The target is a GGDEF domain-containing protein from Shewanella xiamenensis, possibly just one domain of it: MGELIGYADQITSYGFSSTDLGNKAAVQLTISDELTKISNRRGFLTLTQYSLDVCKRELFPASLLFFDLDRFKEINDTHGHAEGDRALKIFADEMRESFRSSDIFARLGGDEFVAFLTNTSSIQIEQLIMRFEASLRSRCLSECLPYSIKFSFGLVDFDPLRHQSIEQMLNEADNAMYQNKKNKRNT

The starting design is a 64-residue, three-helix minibinder: DYAREIAKLQRLLEEFVEYLNENVDDEEDSEEVYRRLSAEFIRQNAGKMTDREIKALAQAIARL

This is the structural model for those sequences.
């Protein structure tokens, strides 16, 4: 018992000095998104850093997807914020149905979602996106929603020689998503 | 396997956050309180974890 306490104290003390956890004592800590019940930003970053370390060690490919719901403001403006919240819950539910248990996915806030995939080829990612789009479309029809739930996304493949952190990959995927969304509006 | 490791780590982190939120009443030194509660949580759950899982959990807690 004392040996285990000493071991745990060493590991967490080292980690505290390298993170900002100590500054969060006055704020209630969460790792799940309250609305959708999938991970929030903190939970996502924590889990994906562990997964990334495994991918570096085992030489697994990894990819990051960044999602943004198309015309989400219009859903809120036309149908009210309660319906916007329903759309977000549906999006998260269909992520849970489409992604694997080894995949890590989260809502970062607003209408932005992310997924971290491991050991998944580009063809498999393309198939996953197609299934996810179809799943969302089917859910909207079966629930007789007066709008569709569509998304734009960006994709970044982990490069162990260039990527130093999940935050860097996240920023790159966000930029890729923004460019794809911009291209959609120009057509 | 890997999928089970991620799922277990996620579940343990959720339980840890609940433990913290239920036991943080009065904090004068937030780092010391989190460190103590982290050690207590790991100790209470050690029988359900391998050494590798304990290390993964402690590292994940430190990153929160």
């Amino acid at each position: 018992m004392g040996e285990l306490i000493g071991y745990a104290d060493q590991i967490t003390s080292y980690g505290f000095s390298s993170t900002d956890l100590g500054n969060k004592a006055a704020v209630q800590l969460t790792i799940s998104d309250e609305l959708t019940k999938i991970s929030n930003r903190r939970g996502f970053l924590t889990l994906t850093q562990y997964s990334l370390d495994v991918c570096k060690r085992e030489l697994f490919p990894a990819s990051l997807l960044f999602f943004d719901l198309d015309r989400f403001k219009e859903i809120n403006d036309t149908h009210g914020h309660a319906e916007g919240d329903r759309a977000l819950k549906i999006f998260a539910d269909e992520m849970r149905e489409s992604f694997r248990s080894s995949d890590i996915f989260a809502r970062l806030g607003g209408d932005e979602f992310v997924a971290f995939l491991t050991n998944t080829s580009s063809i498999q990612i393309e198939q996953l996106i197609m299934r996810f789009e179809a799943s969302l479309r089917s859910r909207c029809l079966s629930e007789c929603l007066p709008y569709s739930i569509k998304f734009s996304f960006g994709l970044v493949d982990f490069d162990p020689l260039r990527h130093q952190s999940i935050e860097q990959m996240l920023n790159e995927a966000d930029n890729a998503m923004y460019q794809n969304k911009k291209n959609k509006r120009n057509t | 396997d890997y999928a089970r490791e991620i799922a277990k780590l996620q579940r343990l982190l959720e339980e840890f956050v609940e433990y913290l939120n239920e036991n943080v009443d009065d904090e004068e030194d937030s780092e010391e309180v989190y460190r103590r509660l982290s050690a207590e949580f790991i100790r209470q759950n050690a029988g359900k974890m391998t050494d590798r899982e304990i290390k993964a959990l402690a590292q994940a807690i430190a990153r929160l």

The site has two main parts. The binder's first helix lies across target Leu47, Tyr50 and Ser51, reaching Ser102 at one end and the Leu29/Ile31 loop at the other. Its second and third helices meet the target's N-terminal stretch, from Leu4 to Phe16. All structures and effects on binding here come from computational prediction, not from the bench. Each mutant is built on and compared with the best design so far, which I'll call the reference.

The first mutant, E5F with S30P, ranks worse. Binder Glu5 hydrogen-bonds to target Tyr50, whereas Phe can only lean against it. Pro30, in helix 2, still touches target Ala25 but loses the serine's hydrogen bond to the Gly22 backbone. Either missing bond could matter.

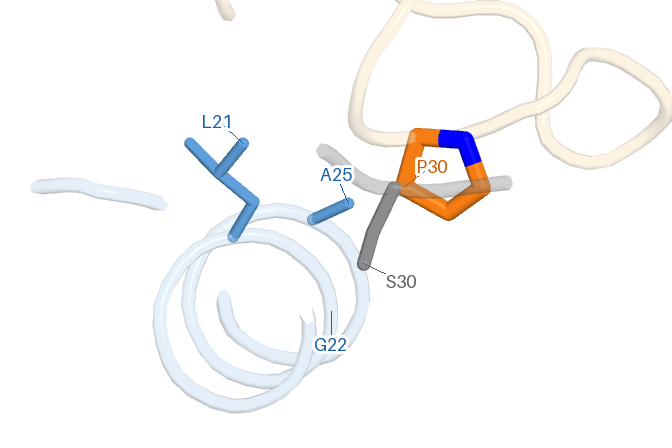
S30P near target Leu21, Gly22 and Ala25, with the old side chain gray, the new one orange and target residues blue. Only one of the repeated predictions is pictured each time, with dashes for its possible hydrogen bonds; only those that persist from model to model count as bonds in the text.

E31D with S38P leaves predicted affinity about level. Both sit in helix 2, where Glu31 only grazes the target and the shorter Asp falls out of reach. Pro38 keeps target Thr12 and adds Phe16, but binder Arg35 loses Phe16 and Leu64 loses its backbone hydrogen bond to target Arg42. The changes may simply cancel.

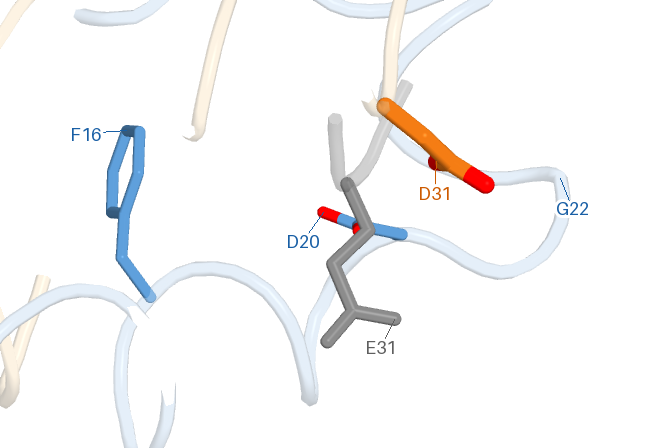
E31D beside target Phe16, Asp20 and Gly22.

V17K plus A56G is a large predicted loss, and the model cannot place the binder reliably. In the reference, Val17 in helix 1 nestles against target Leu29 and Ile31, while Ala56 in helix 3 rests on Tyr50. Lys would put a charge in a greasy patch, and Gly removes a methyl group and loosens a helix, so both are suspects.

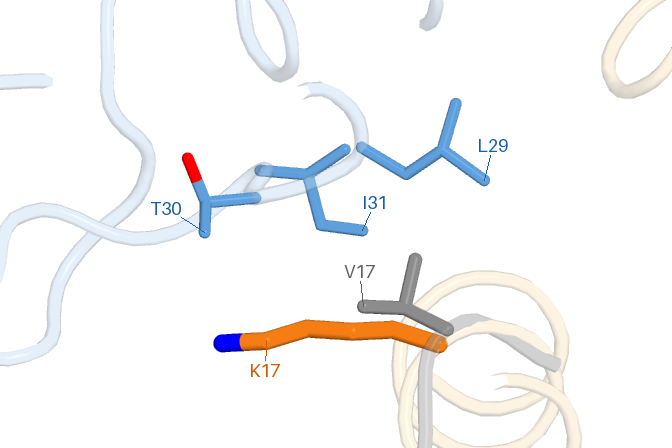
V17K with target Leu29, Thr30 and Ile31.

The triple mutant L13F, N21I and R43W ranks far worse, again without a trustworthy binding mode. Binder Leu13 normally meets target Leu47, where a rigid ring may not fit. Ile21 cannot make the asparagine's hydrogen bond to the target Leu29 backbone, and Trp43 brings considerable bulk next to target Ile5. The blame can't be divided among them.

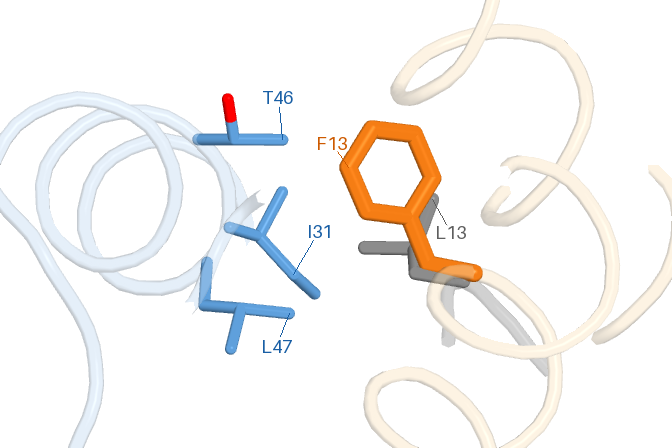
L13F among target Ile31, Thr46 and Leu47.

With E5R and I6W, predicted affinity falls sharply and no dependable complex emerges. Binder Ile6 sits among target Tyr50, Ser51 and Ile104, a space that may be too tight for Trp. Arg5 meanwhile replaces the carboxylate that hydrogen-bonds to Tyr50.

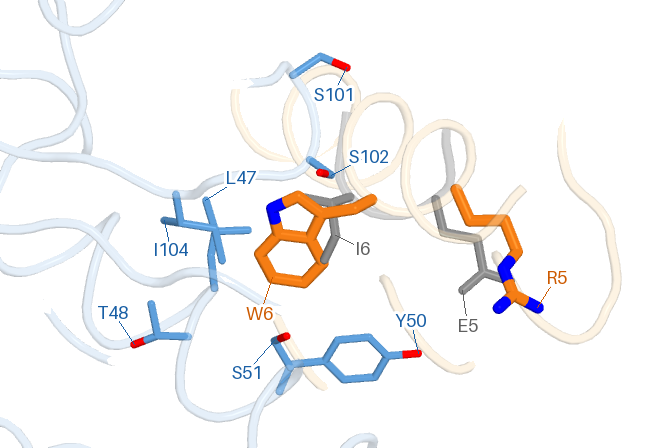
I6W and E5R with target Leu47, Tyr50, Ser51, Ser102 and Ile104.

L20H with D26P ranks better and becomes the reference. Late in helix 1, His20 makes proper contact with target Leu29, which the leucine only brushes. Position 26 is in a loop and stays clear of the target, so any help from Pro would be indirect, perhaps by stiffening the turn. Binder Arg43 also gains a salt bridge to target Asp9.

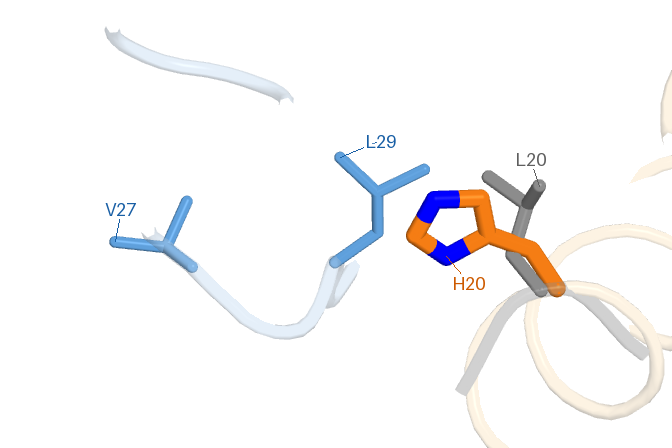
L20H next to target Val27 and Leu29.

A3E and R52Q bring no real change in predicted affinity. Glu3 touches target Ser102 just as Ala does. Gln52 removes a positive charge from helix 3 near target Arg57, which sounds helpful, but the pair yields no net benefit. A hydrogen bond from binder Gln10 to target Ser39 also disappears.

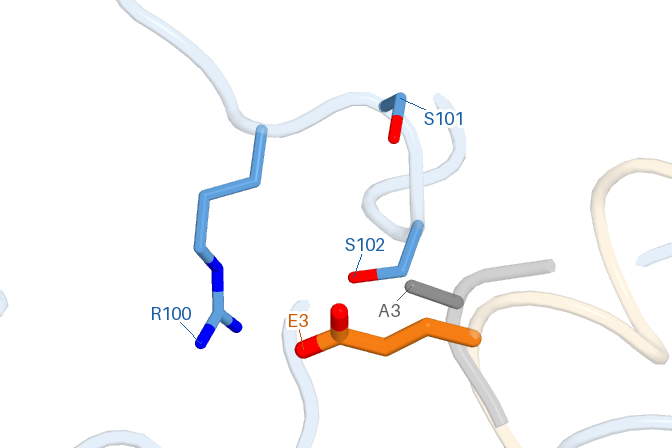
A3E alongside target Arg100, Ser101 and Ser102.

Y2F with A3G is expected to be a stronger binder, and both swaps are kept. At the start of helix 1, Phe2 gives up the tyrosine's hydrogen bond to target Ser51 and its contact with Ser102, but reaches Phe60 while retaining Val54 and Thr118. That largely nonpolar pocket plausibly prefers a ring without a hydroxyl. Gly3 scarcely touches Ser102 and may let the helix end settle. Helix 3 also picks up contacts with target Leu4, Ile11 and Thr12, while the Arg43 salt bridge goes.

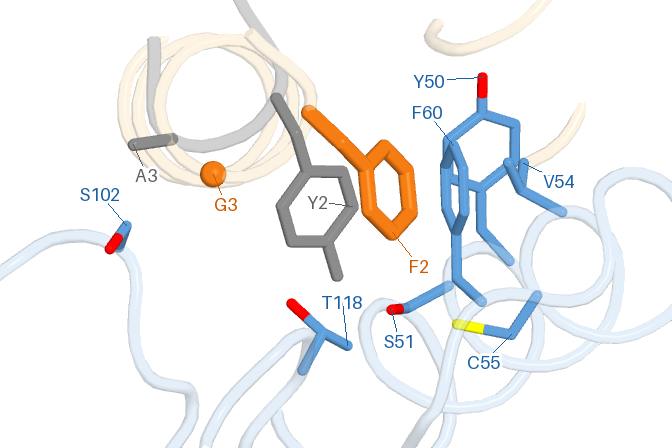
Y2F and A3G with target Ser51, Val54, Phe60, Ser102 and Thr118.

Predicted affinity decreases steeply with F16E and A62H, which leave the binder's placement uncertain. Binder Ala62 in helix 3 lies close against target Ile11 and Thr12, probably with little room for His. Binder Phe16 has only a glancing contact with target Leu29, but turning it into an acid could upset the binder's own hydrophobic core.

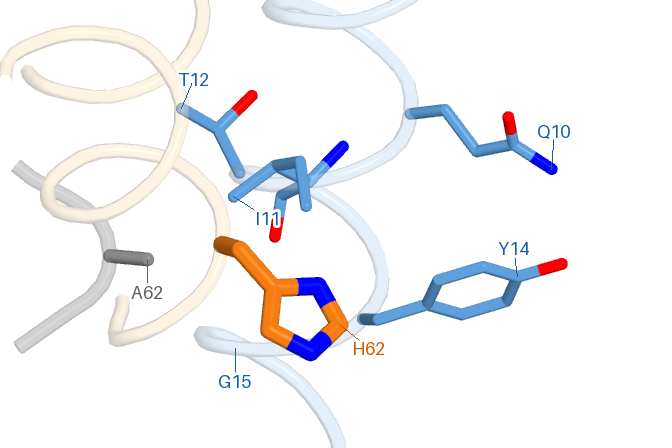
A62H, laid onto the earlier design's pose, near target Ile11, Thr12 and Gly15.

I6M, A7V and S30P together give a predicted gain and form the new reference. Met6 keeps target Tyr50 and Ser51 and trades Ile104 for Leu47, perhaps because an unbranched chain adapts well to this spot. Val7 reaches target Ser101 and Ser102, which Ala hardly does. Pro30 firms up the contact with target Ala25, and by now Ser30 has no hydrogen bond to lose. Since S30P appears in both a loss and a gain, its own effect is unresolved.

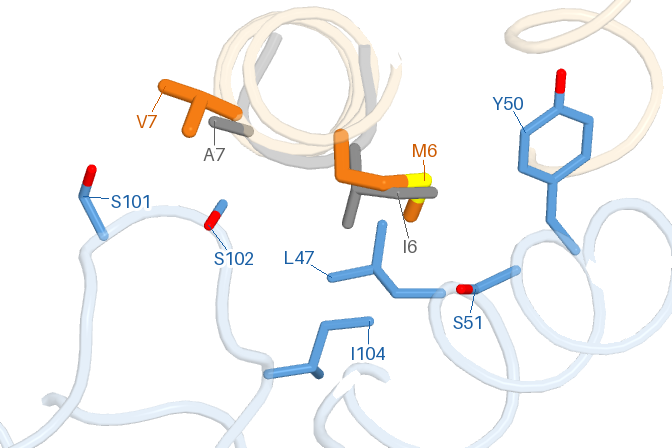
I6M and A7V with target Leu47, Tyr50, Ser51, Ser101, Ser102 and Ile104.

Y34L, K55R and Q59E make a mutant that ranks alongside the reference. Leu34 in helix 2 preserves the contact with target Phe16, and Arg55 in helix 3 preserves the one with Tyr7. Glu59 moves closer to target Ile11 and Tyr50, with no evident payoff.

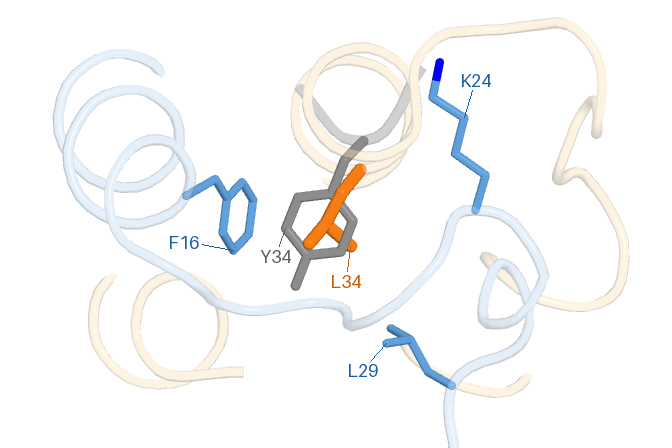
Y34L near target Phe16, Lys24 and Leu29.

M6L with A56I is expected to be a weaker binder. Leu6 holds on to target Leu47 and Tyr50 but exchanges Ser51 for Ser102 and Ile104, while the bulkier Ile56 still meets Tyr50. Despite some new contacts, binder Phe2 loses target Phe60, Val7 loses Ser102 and Leu13 loses Ile31. My inference is that one or both swaps nudge helix 1 out of its seat.

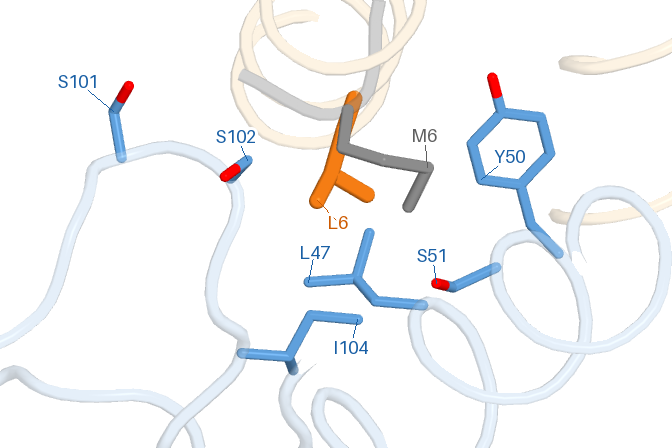
M6L among target Leu47, Tyr50, Ser51, Ser102 and Ile104.

K48E plus Q59Y is a wash for predicted affinity. Position 48 lies in a loop and makes no lasting contact with either charge. Tyr59 only skims target Ile11, so its ring adds little, and binder Phe2 slips off target Thr118.

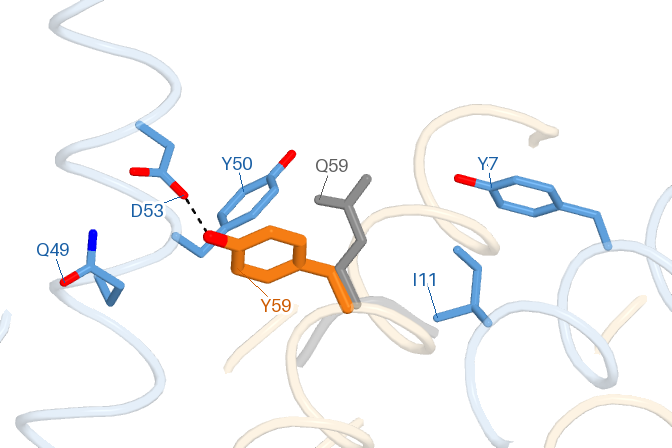
Q59Y with target Tyr7, Ile11, Tyr50 and Asp53.

Pairing Q59Y with A60L also leaves the ranking essentially unchanged. This time Tyr59 lies against target Tyr50 and hydrogen-bonds to Asp53, while Leu60 reaches Thr46, Leu47 and Tyr50. However, binder Leu9 loses Leu47, Leu13 loses Thr46 and Phe2 loses Thr118. Helix 3 seems to be taking over surface that helix 1 already covers.

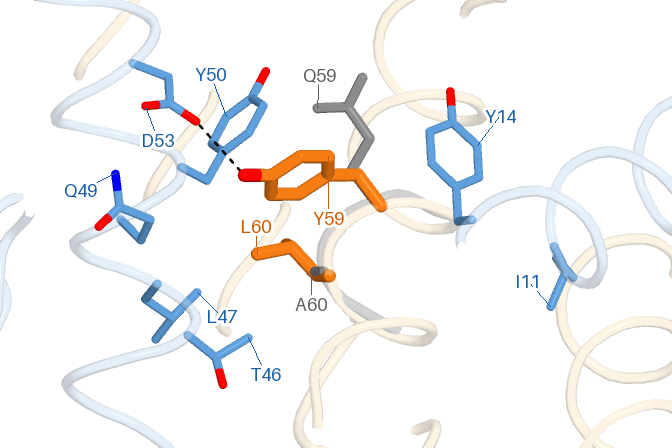
Q59Y and A60L with target Thr46, Leu47, Tyr50 and Asp53.

M6F with Y34R ranks much worse. Phe6 touches the same target residues as Leu6, likewise missing Ser51, and binder Glu5 loses its hydrogen bond to Tyr50. Arg34 still meets target Phe16, though Pro30 comes off Ala25. Given the Trp and Leu mutants, I suspect the shape of position 6, but the arginine isn't cleared.

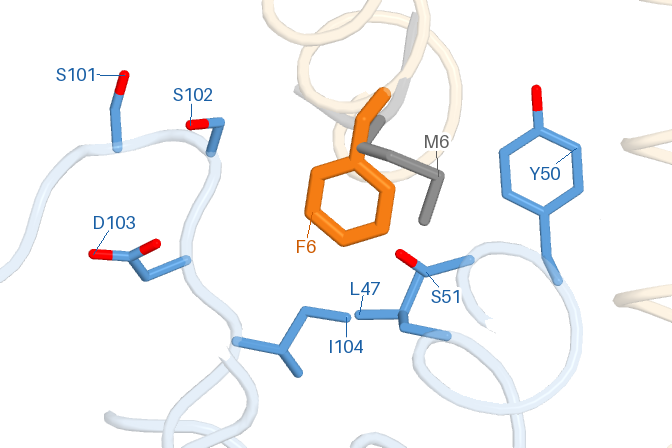
M6F with target Leu47, Tyr50, Ser51, Ser102 and Ile104.

Y34K, R43A and K55A leave predicted affinity roughly where it is. The three positions let go of target Phe16, Ile5 and Tyr7, respectively, and the binder shifts, with Pro26 meeting target Lys24 and Pro30 leaving Ala25. Those side chains appear dispensable, although the shift may compensate for their loss.

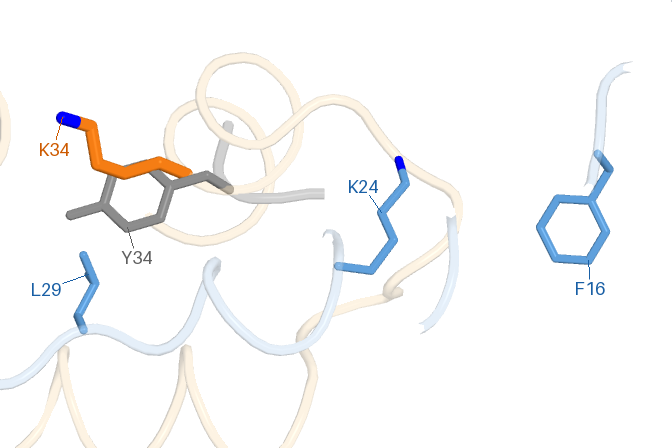
Y34K beside target Phe16, Lys24 and Leu29.

E27G with Y34K comes out about even with the reference. Gly27, in the loop before helix 2, brushes target Leu21, Lys24 and Ala25, and binder Pro30 moves from Ala25 to Val27. Lys34 again makes no firm contact, which supports the idea that target Phe16 needs no partner at this position.

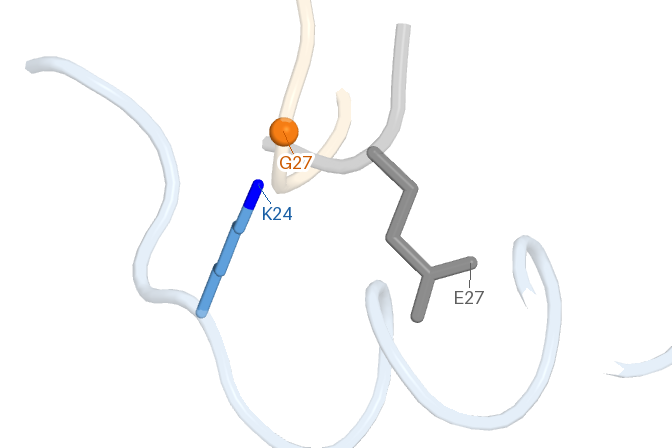
E27G near target Lys24, with the old binder laid onto the new pose.

The best design overall carries Y2F, A3G, I6M, A7V, L20H, D26P and S30P. It ranks far better than the start, and its interface is predicted with confidence: DFGREMVKLQRLLEEFVEYHNENVDPEEDPEEVYRRLSAEFIRQNAGKMTDREIKALAQAIARL

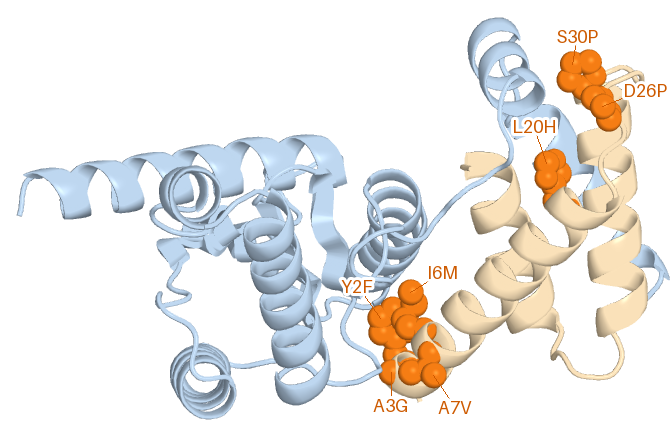
The whole final complex, with the target pale blue, the binder pale orange and side chains that differ from the start as orange spheres.

For this target, the predictions favor a closely fitted, mostly hydrophobic first helix. That means Phe2 in the target's Val54/Phe60 pocket, flexible Met6 by Leu47, Tyr50 and Ser51, and Val7 against Ser101 and Ser102. Aliphatic side chains at binder positions 9, 13 and 17 continue the strip from Leu47 to Leu29 and Ile31, and His20 extends it. The favored designs also retain hydrogen bonds from Glu5 to target Tyr50 and from Asn21 to the Leu29 backbone. In helix 3 they keep small alanines at 56 and 62, along with the untested salt bridge from Arg63 to target Asp53.

The changes to avoid appear to be aromatic bulk at binder positions 6, 13 and 62, charge at 16 or 17, and replacing Glu5 or Ala56. Every swap came with at least one other, so these are inferences. Binder positions 34, 48, 52, 55 and 59 look more forgiving, and adding contacts at 59 and 60 brings no predicted gain.